The target is a bacterial protein annotated as a putative zinc ribbon domain-containing protein, and the sequence used here may be a single domain of it. Its binding site spans strands, helices and loops, and is rich in aromatic, methionine and acidic side chains.

Target sequence: MNEEMKFCQSCGMPMQTAGDFGTEADGGASADYCVYCYKNGAFTEAYTMEEMIRHCAEFHEEFRDENGKSYTREEAVRLMREYFPTLKRWSK

The starting design, a three-helix minibinder of 68 residues: GKTKAEKLWDMILEIAENIPDPDLLLQAIMSNLMYIARKDPKLMRELRETKEEFMEKLEEIRKRKKAQ

Computed backbone of the complex, before any changes:
């Protein structure tokens, strides 16, 4: 059975199976947001986009290139400022 | 079967296979994943236990794309 991969419109995480999707206030599955970002019709964290970017950017050192170099925190923030506006939660 | 962490890594590898220059998008997705998982100690542990194997596979994909 083919299940199309979708992306959380709050954090960008891939979602494919029923357990990946968050819940609306009526208990139905969210079409747009993952289980970690969205429960009972509400986001689990009431952040601005900039707050969420800065929190996510704290993990910039987890992933290094072939030379052992990672983006600096400020470079990660700048990259995320290009990315997050493409997601529904943050686009306006 | 696969753990949730292994499934998440596999989906990210599929993204990396299917875009020509994944560095920006993948950096954002991977950093966001670690941030989101911070509230789920079991998931966070599983992600970190399997991260090195994932990074090796990601580097193989990146090298193949550079050779093209």
């Amino acid at each position: 059975m083919n299940e199309e991969m979708k992306f959380c419109q709050s954090c960008g995480m891939p979602m494919q199976t029923a357990g990946d999707f968050g819940t609306e206030a009526d208990g139905g599955a969210s079409a747009d947001y993952c289980v970690y970002c969205y429960k009972n019709g509400a986001f689990t964290e009431a952040y601005t986009m900039e707050e969420m970017i800065r929190h996510c950017a704290e993990f910039h050192e987890e992933f290094r290139d072939e030379n052992g170099k990672s983006y600096t925190r400020e470079e990660a923030v700048r990259l995320m400022r290009e990315y997050f506006p493409t997601l529904k939660r943050w686009s306006k | 079967g696969k753990t949730k962490a292994e499934k998440l890594w596999d989906m990210i590898l599929e993204i990396a296979e299917n875009i020509p220059d994944p560095d920006l998008l993948l950096q954002a997705i991977m950093s966001n994943l670690m941030y989101i998982a911070r509230k789920d100690p079991k998931l966070m542990r599983e992600l970190r236990e399997t991260k090195e194997e994932f990074m090796e596979k990601l580097e193989e994909i990146r090298k193949r794309k550079k050779a093209q």

All structures and outcomes described here are computed, and none has been measured. Each variant is compared with the baseline, meaning the best design so far.

The first variant combines L8M in helix 1 with L24M in helix 2, and it ranks worse. In the baseline, the binder's Leu8 only grazes the target's Met13, while Leu24 rests against the target's Leu79. The variant cannot be placed on the target with confidence, so there are no new contacts to compare. Flexible methionines may fit less snugly than leucines, but neither replacement can be blamed alone.

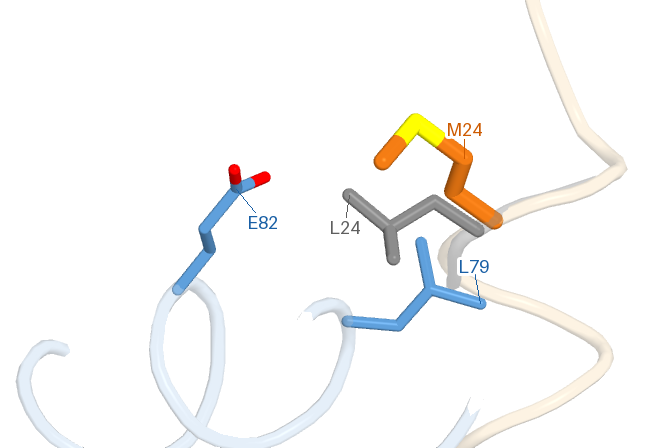
L24M is shown near the target's Leu79 and Glu82, with the old side chain gray, the new one orange and target residues blue. Throughout, dashed lines are the polar contacts of just the one model drawn; the description keeps to bonds found in a majority of the models.

Y35H together with R48E is predicted to bind worse. The binder's Tyr35, on helix 2, hydrogen-bonds to the target's Tyr47 and also lies against its His55, Cys56 and Phe59. Arg48, on binder helix 3, forms a salt bridge with the target's Glu62. No reliable complex emerges for the variant. Histidine offers less hydrophobic surface and glutamate would face another acid, so either could be responsible.

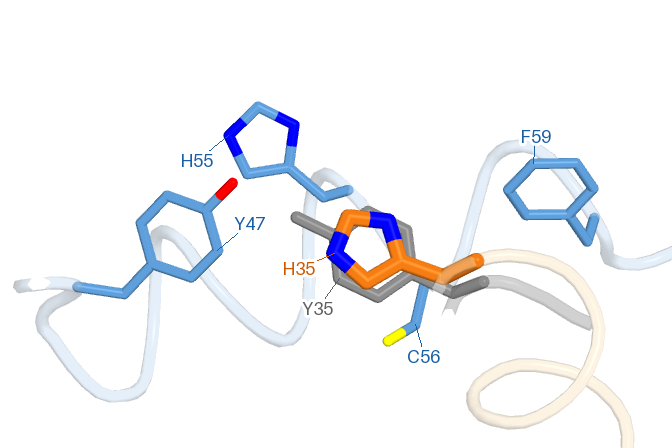
Y35H is shown with the target's Tyr47, His55, Cys56 and Phe59.

F54I, in helix 3, also ranks worse. The binder's Phe54 hardly reaches the target's Phe63, yet with isoleucine the binding arrangement becomes uncertain. So faint a contact does not explain the result; perhaps the ring supports the binder's own fold.

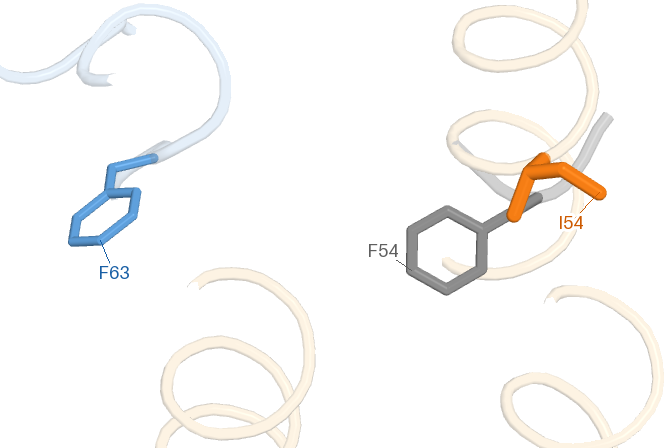
F54I appears beside the target's Phe63.

With I36V in helix 2, the design ranks better and becomes the baseline. Ile36 sits against the target's Cys11 and Tyr36, and valine keeps both while adding Met13. Packing around the target's Phe63 also shifts, from the binder's Trp9, Met34 and Lys51 to its Asp23, Leu26 and Gln27. Removing one carbon may let the whole helix settle differently.

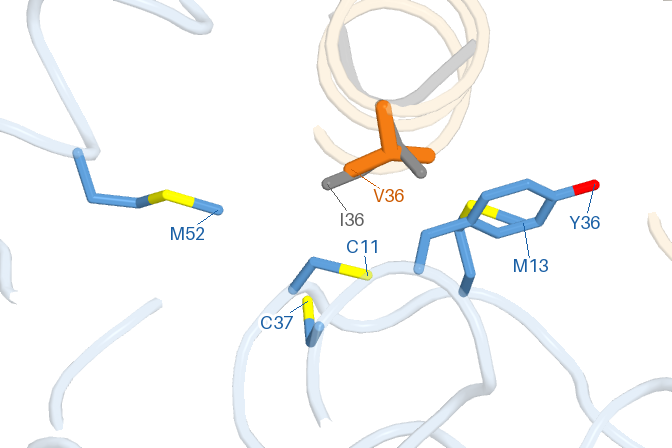
I36V is shown among the target's Cys11, Met13, Tyr36, Cys37 and Met52.

Adding K7R and L24P gives a design predicted to bind better, and both are carried forward. On helix 1, Lys7 has no lasting target contact, whereas arginine hydrogen-bonds to the target's Thr17 and forms a salt bridge with its Asp20. Pro24 keeps leucine's contact with the target's Leu79 and lies near the start of helix 2, where proline is often tolerated. The binder's Val36 loses touch with the target's Met13. The new polar contacts are a plausible cause, though the two replacements are not tested separately.

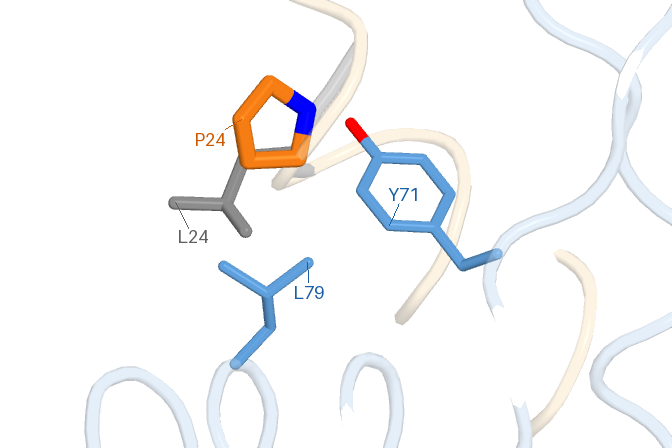
L24P is drawn with the target's Tyr71 and Leu79.

K51E, in helix 3, ranks worse and is dropped. Lys51 forms a salt bridge with the target's Glu62 and a hydrogen bond to its backbone, despite lying near the target's positive Arg64. Glutamate loses both bonds and puts two negative charges close together, which probably accounts for the decline. The salt bridge from the binder's Arg38 to the target's Glu45 also disappears.

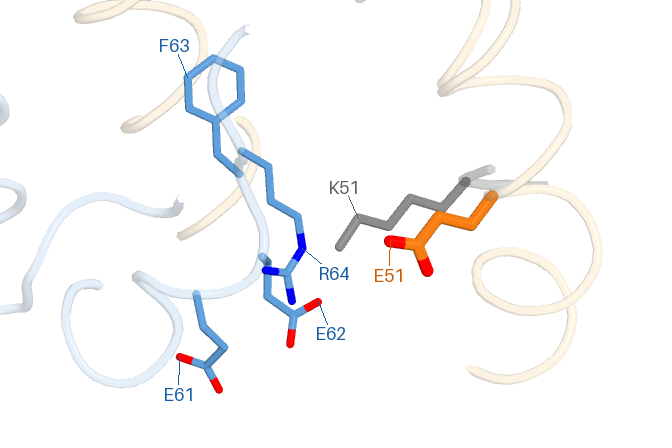
K51E is shown alongside the target's Glu61, Glu62, Phe63 and Arg64.

I29V leaves the ranking about the same, so the baseline keeps isoleucine. At this helix 2 position, either side chain only brushes the target's Gly12, Pro14 and Tyr83, which suggests there is little contact to lose.

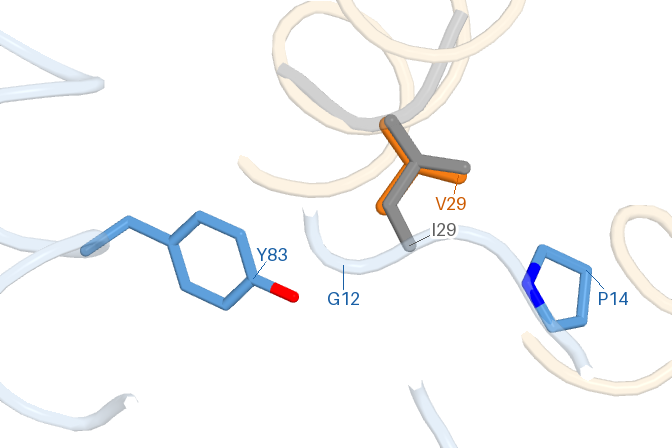
I29V appears with the target's Gly12, Pro14 and Tyr83.

D23V is predicted to bind far worse. Asp23, early in helix 2, rests on the target's Phe63, while valine meets its Asp65 and Tyr71 instead. That Phe63 ring leaves the binder's Leu26 and Gln27 for Trp9, Met34 and Met55, partly undoing the shift seen with I36V. The binder's Ser31 also loses a hydrogen bond to the backbone of the target's Phe59. Aspartate often stabilizes the beginning of a helix, so replacing it may disturb how helix 2 is seated.

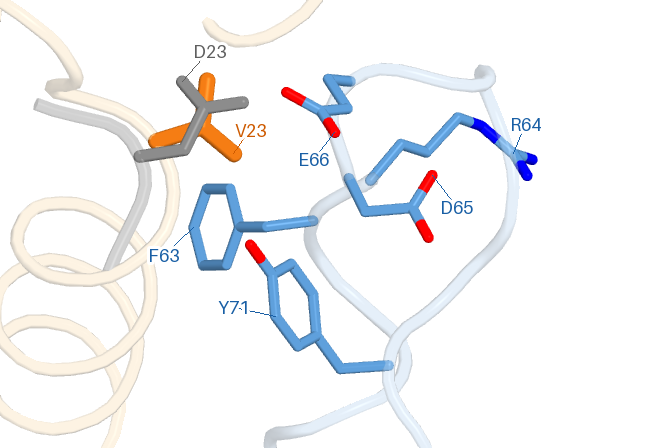
D23V is shown with the target's Phe63, Arg64, Asp65, Glu66 and Tyr71.

The pair R7K and S31E ranks far worse too. Returning to lysine removes the bonds to the target's Thr17 and Asp20. In the middle of helix 2, Glu31 exchanges serine's hydrogen bond to the target's Phe59 backbone for one to its His60, and the binder's Asp23, Leu26 and Gln27 all lose the target's Phe63. A long, charged side chain may crowd this spot, but its effect cannot be separated from the loss of arginine.

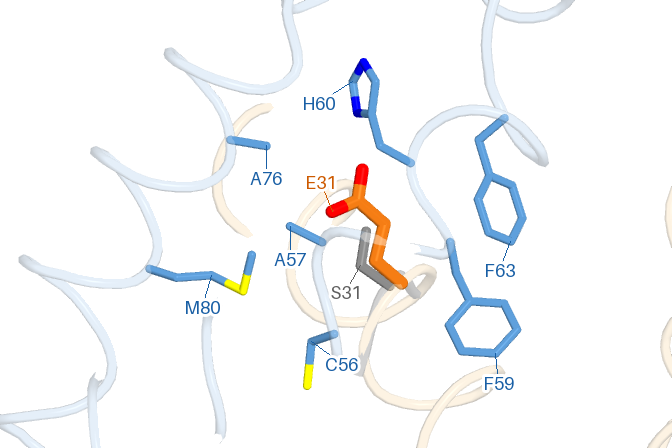
S31E is drawn among the target's Cys56, Ala57, Phe59, His60, Phe63, Ala76 and Met80.

Predicted binding is essentially unchanged by L58F in helix 3, and the replacement is not kept. Leucine only skims the target's Phe63, whereas phenylalanine packs against it, and the binder's Ile12 gains contact with the target's Pro14. Extra contact does not necessarily improve a design.

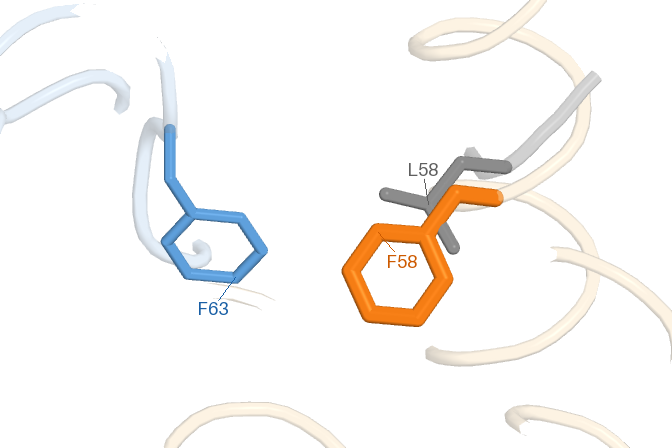
L58F is shown next to the target's Phe63.

S31T ranks about level with the baseline, so serine stays. Threonine touches the target's Phe59 and His60 but lacks serine's backbone hydrogen bond. That bond appears dispensable when another small side chain fills the space.

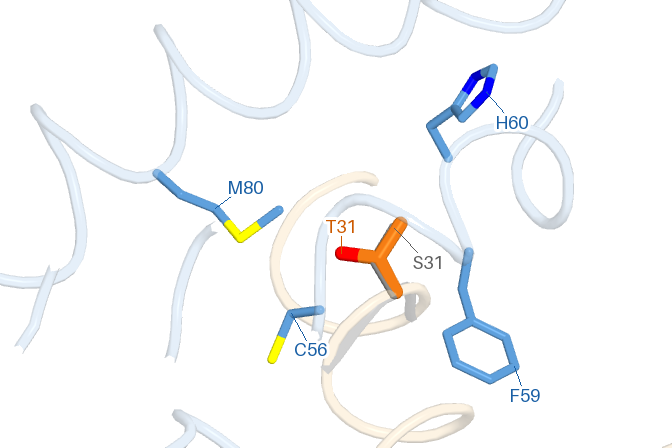
S31T appears with the target's Cys56, Phe59, His60 and Met80.

A variant carrying K4Y and V36F ranks worse. On helix 1, Lys4 hydrogen-bonds to the target's Tyr36, and tyrosine substitutes a packing contact. The binder's Phe36 keeps valine's partners and reaches the target's Cys37, but its neighbors Asn32, Tyr35 and Arg38 lose the target's Phe84, Met52 and Glu45, respectively. The ring may wedge helix 2 outward, which would fit valine's advantage over isoleucine, although K4Y may contribute.

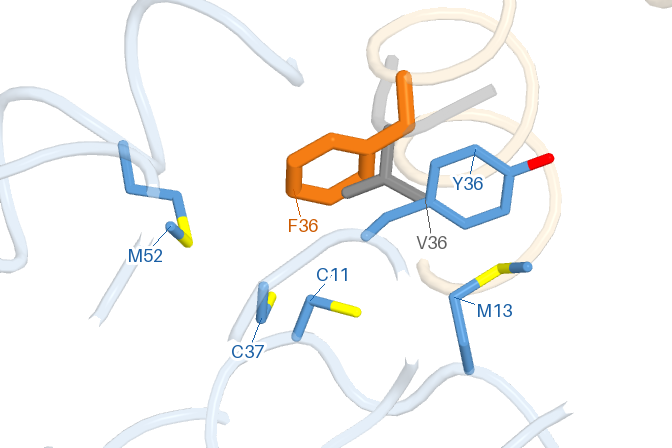
V36F is shown with the target's Cys11, Met13, Tyr36, Cys37 and Met52.

A28I, in helix 2, is predicted to bind better and joins the baseline. Alanine touches only the target's Tyr83, while isoleucine reaches its Leu79 and Met80 as well, probably filling spare room on this hydrophobic helix face. The binder's Gln27 also gains a hydrogen bond to the backbone of the target's His60. Some contacts are lost, including a salt bridge from the binder's Glu52 to the target's Arg64.

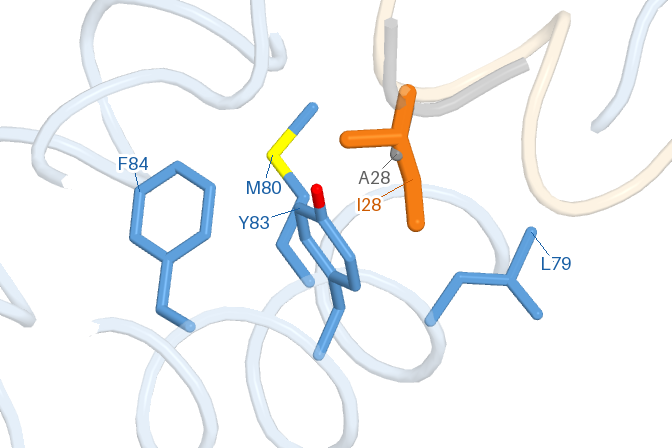
A28I is drawn against the target's Leu79, Met80, Tyr83 and Phe84.

Combining I28V with M30V ranks better still, and both are retained. Val28 covers the same target residues as isoleucine: Leu79, Met80 and Tyr83. Further along helix 2, Val30 keeps methionine's contact with the target's Phe63 and adds its Glu62. The binder's Arg7 and Leu8 now lie against the target's Thr17 and Met13, respectively, while a few other contacts lapse. Compact side chains may allow a closer fit, but the credit belongs to the pair.

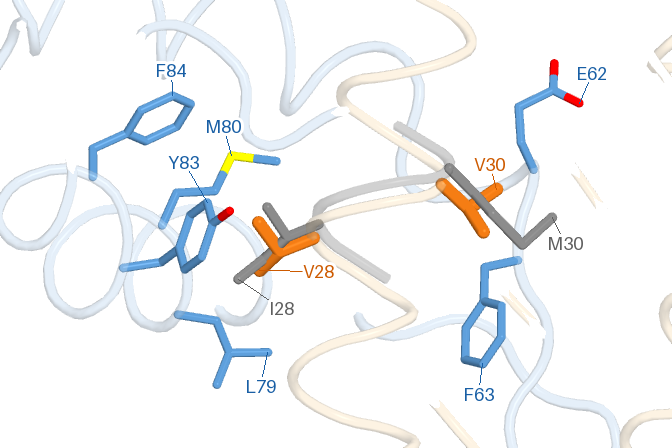
I28V and M30V are shown with the target's Glu62, Phe63, Leu79, Met80, Tyr83 and Phe84.

Y35W makes little difference to the ranking, and tyrosine remains. Tryptophan covers the same target residues, Tyr47, Met52, His55, Cys56 and Phe59, without the hydrogen bond to Tyr47. Broad aromatic packing therefore seems to matter more here than the hydroxyl group.

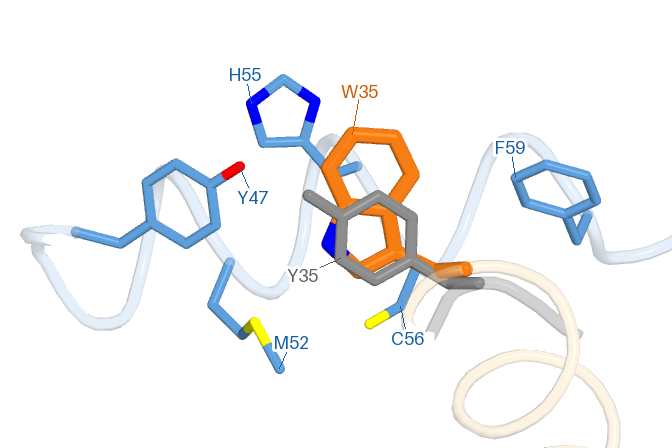
Y35W appears among the target's Tyr47, Met52, His55, Cys56 and Phe59.

With N32Y in helix 2, the design is predicted to bind worse. Asn32 hydrogen-bonds to the backbone of the target's Cys11 and touches its Cys56. Tyrosine spreads across the target's Cys11, Met13, Cys37, Met52 and Cys56 but gives up that bond, and binder helix 1 loses packing against the target's Met13, Gln16 and Thr17. The added bulk apparently does not repay these losses.

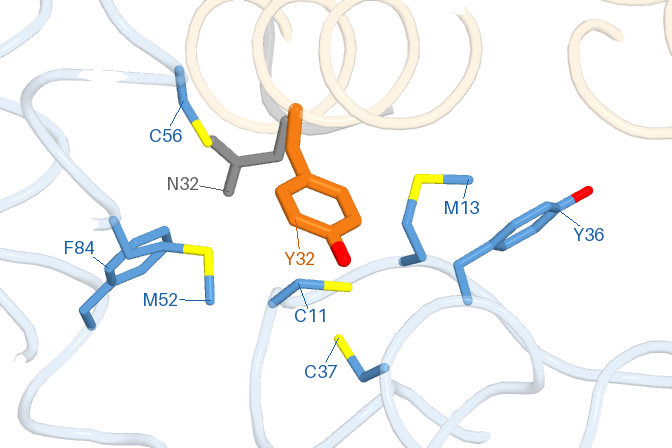
N32Y is shown with the target's Cys11, Met13, Tyr36, Cys37, Met52, Cys56 and Phe84.

The best design overall is the variant that introduces I28V and M30V. Relative to the start it carries K7R, L24P, A28V, M30V and I36V, and it ranks far better, with a confidently predicted interface.

Final sequence: GKTKAERLWDMILEIAENIPDPDPLLQVIVSNLMYVARKDPKLMRELRETKEEFMEKLEEIRKRKKAQ

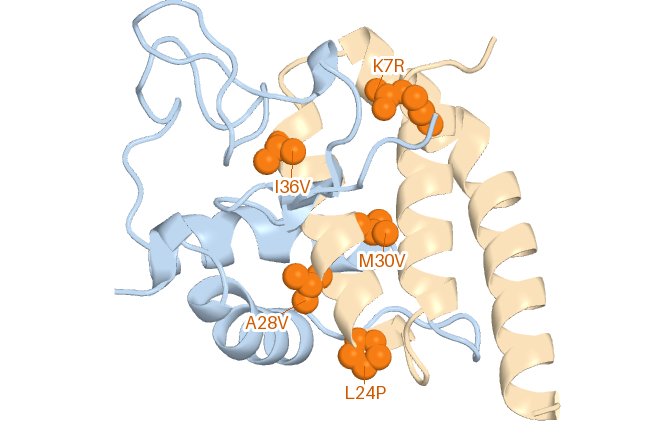
The final complex is shown with the target pale blue, the binder pale orange and the side chains that differ from the start as orange spheres.

Against this target, the predictions favor an interface centered on binder helix 2, with side chains matched closely to the available space. They favor a branched hydrophobic residue larger than alanine at position 28, facing the target's Leu79, Met80 and Tyr83, and a compact valine at position 36, beside its Cys11 and Tyr36. Position 35 suits a large aromatic ring, position 31 a small serine or threonine, and position 32 an asparagine that bonds to the target's backbone. The binder's Asp23, Leu26, Gln27 and Val30 gather around the target's Phe63.

On the flanks, the favored designs meet the target's acids with positive side chains: Arg7 for its Asp20, Arg38 and Lys39 for its Glu45, and Arg48 and Lys51 for its Glu62. In the binder, the predictions argue against valine at 23, tyrosine at 32, glutamate at 51 and isoleucine at 54. Glutamate at 31 or 48, histidine at 35 and phenylalanine at 36 also look unfavorable, though each is tested only alongside another replacement.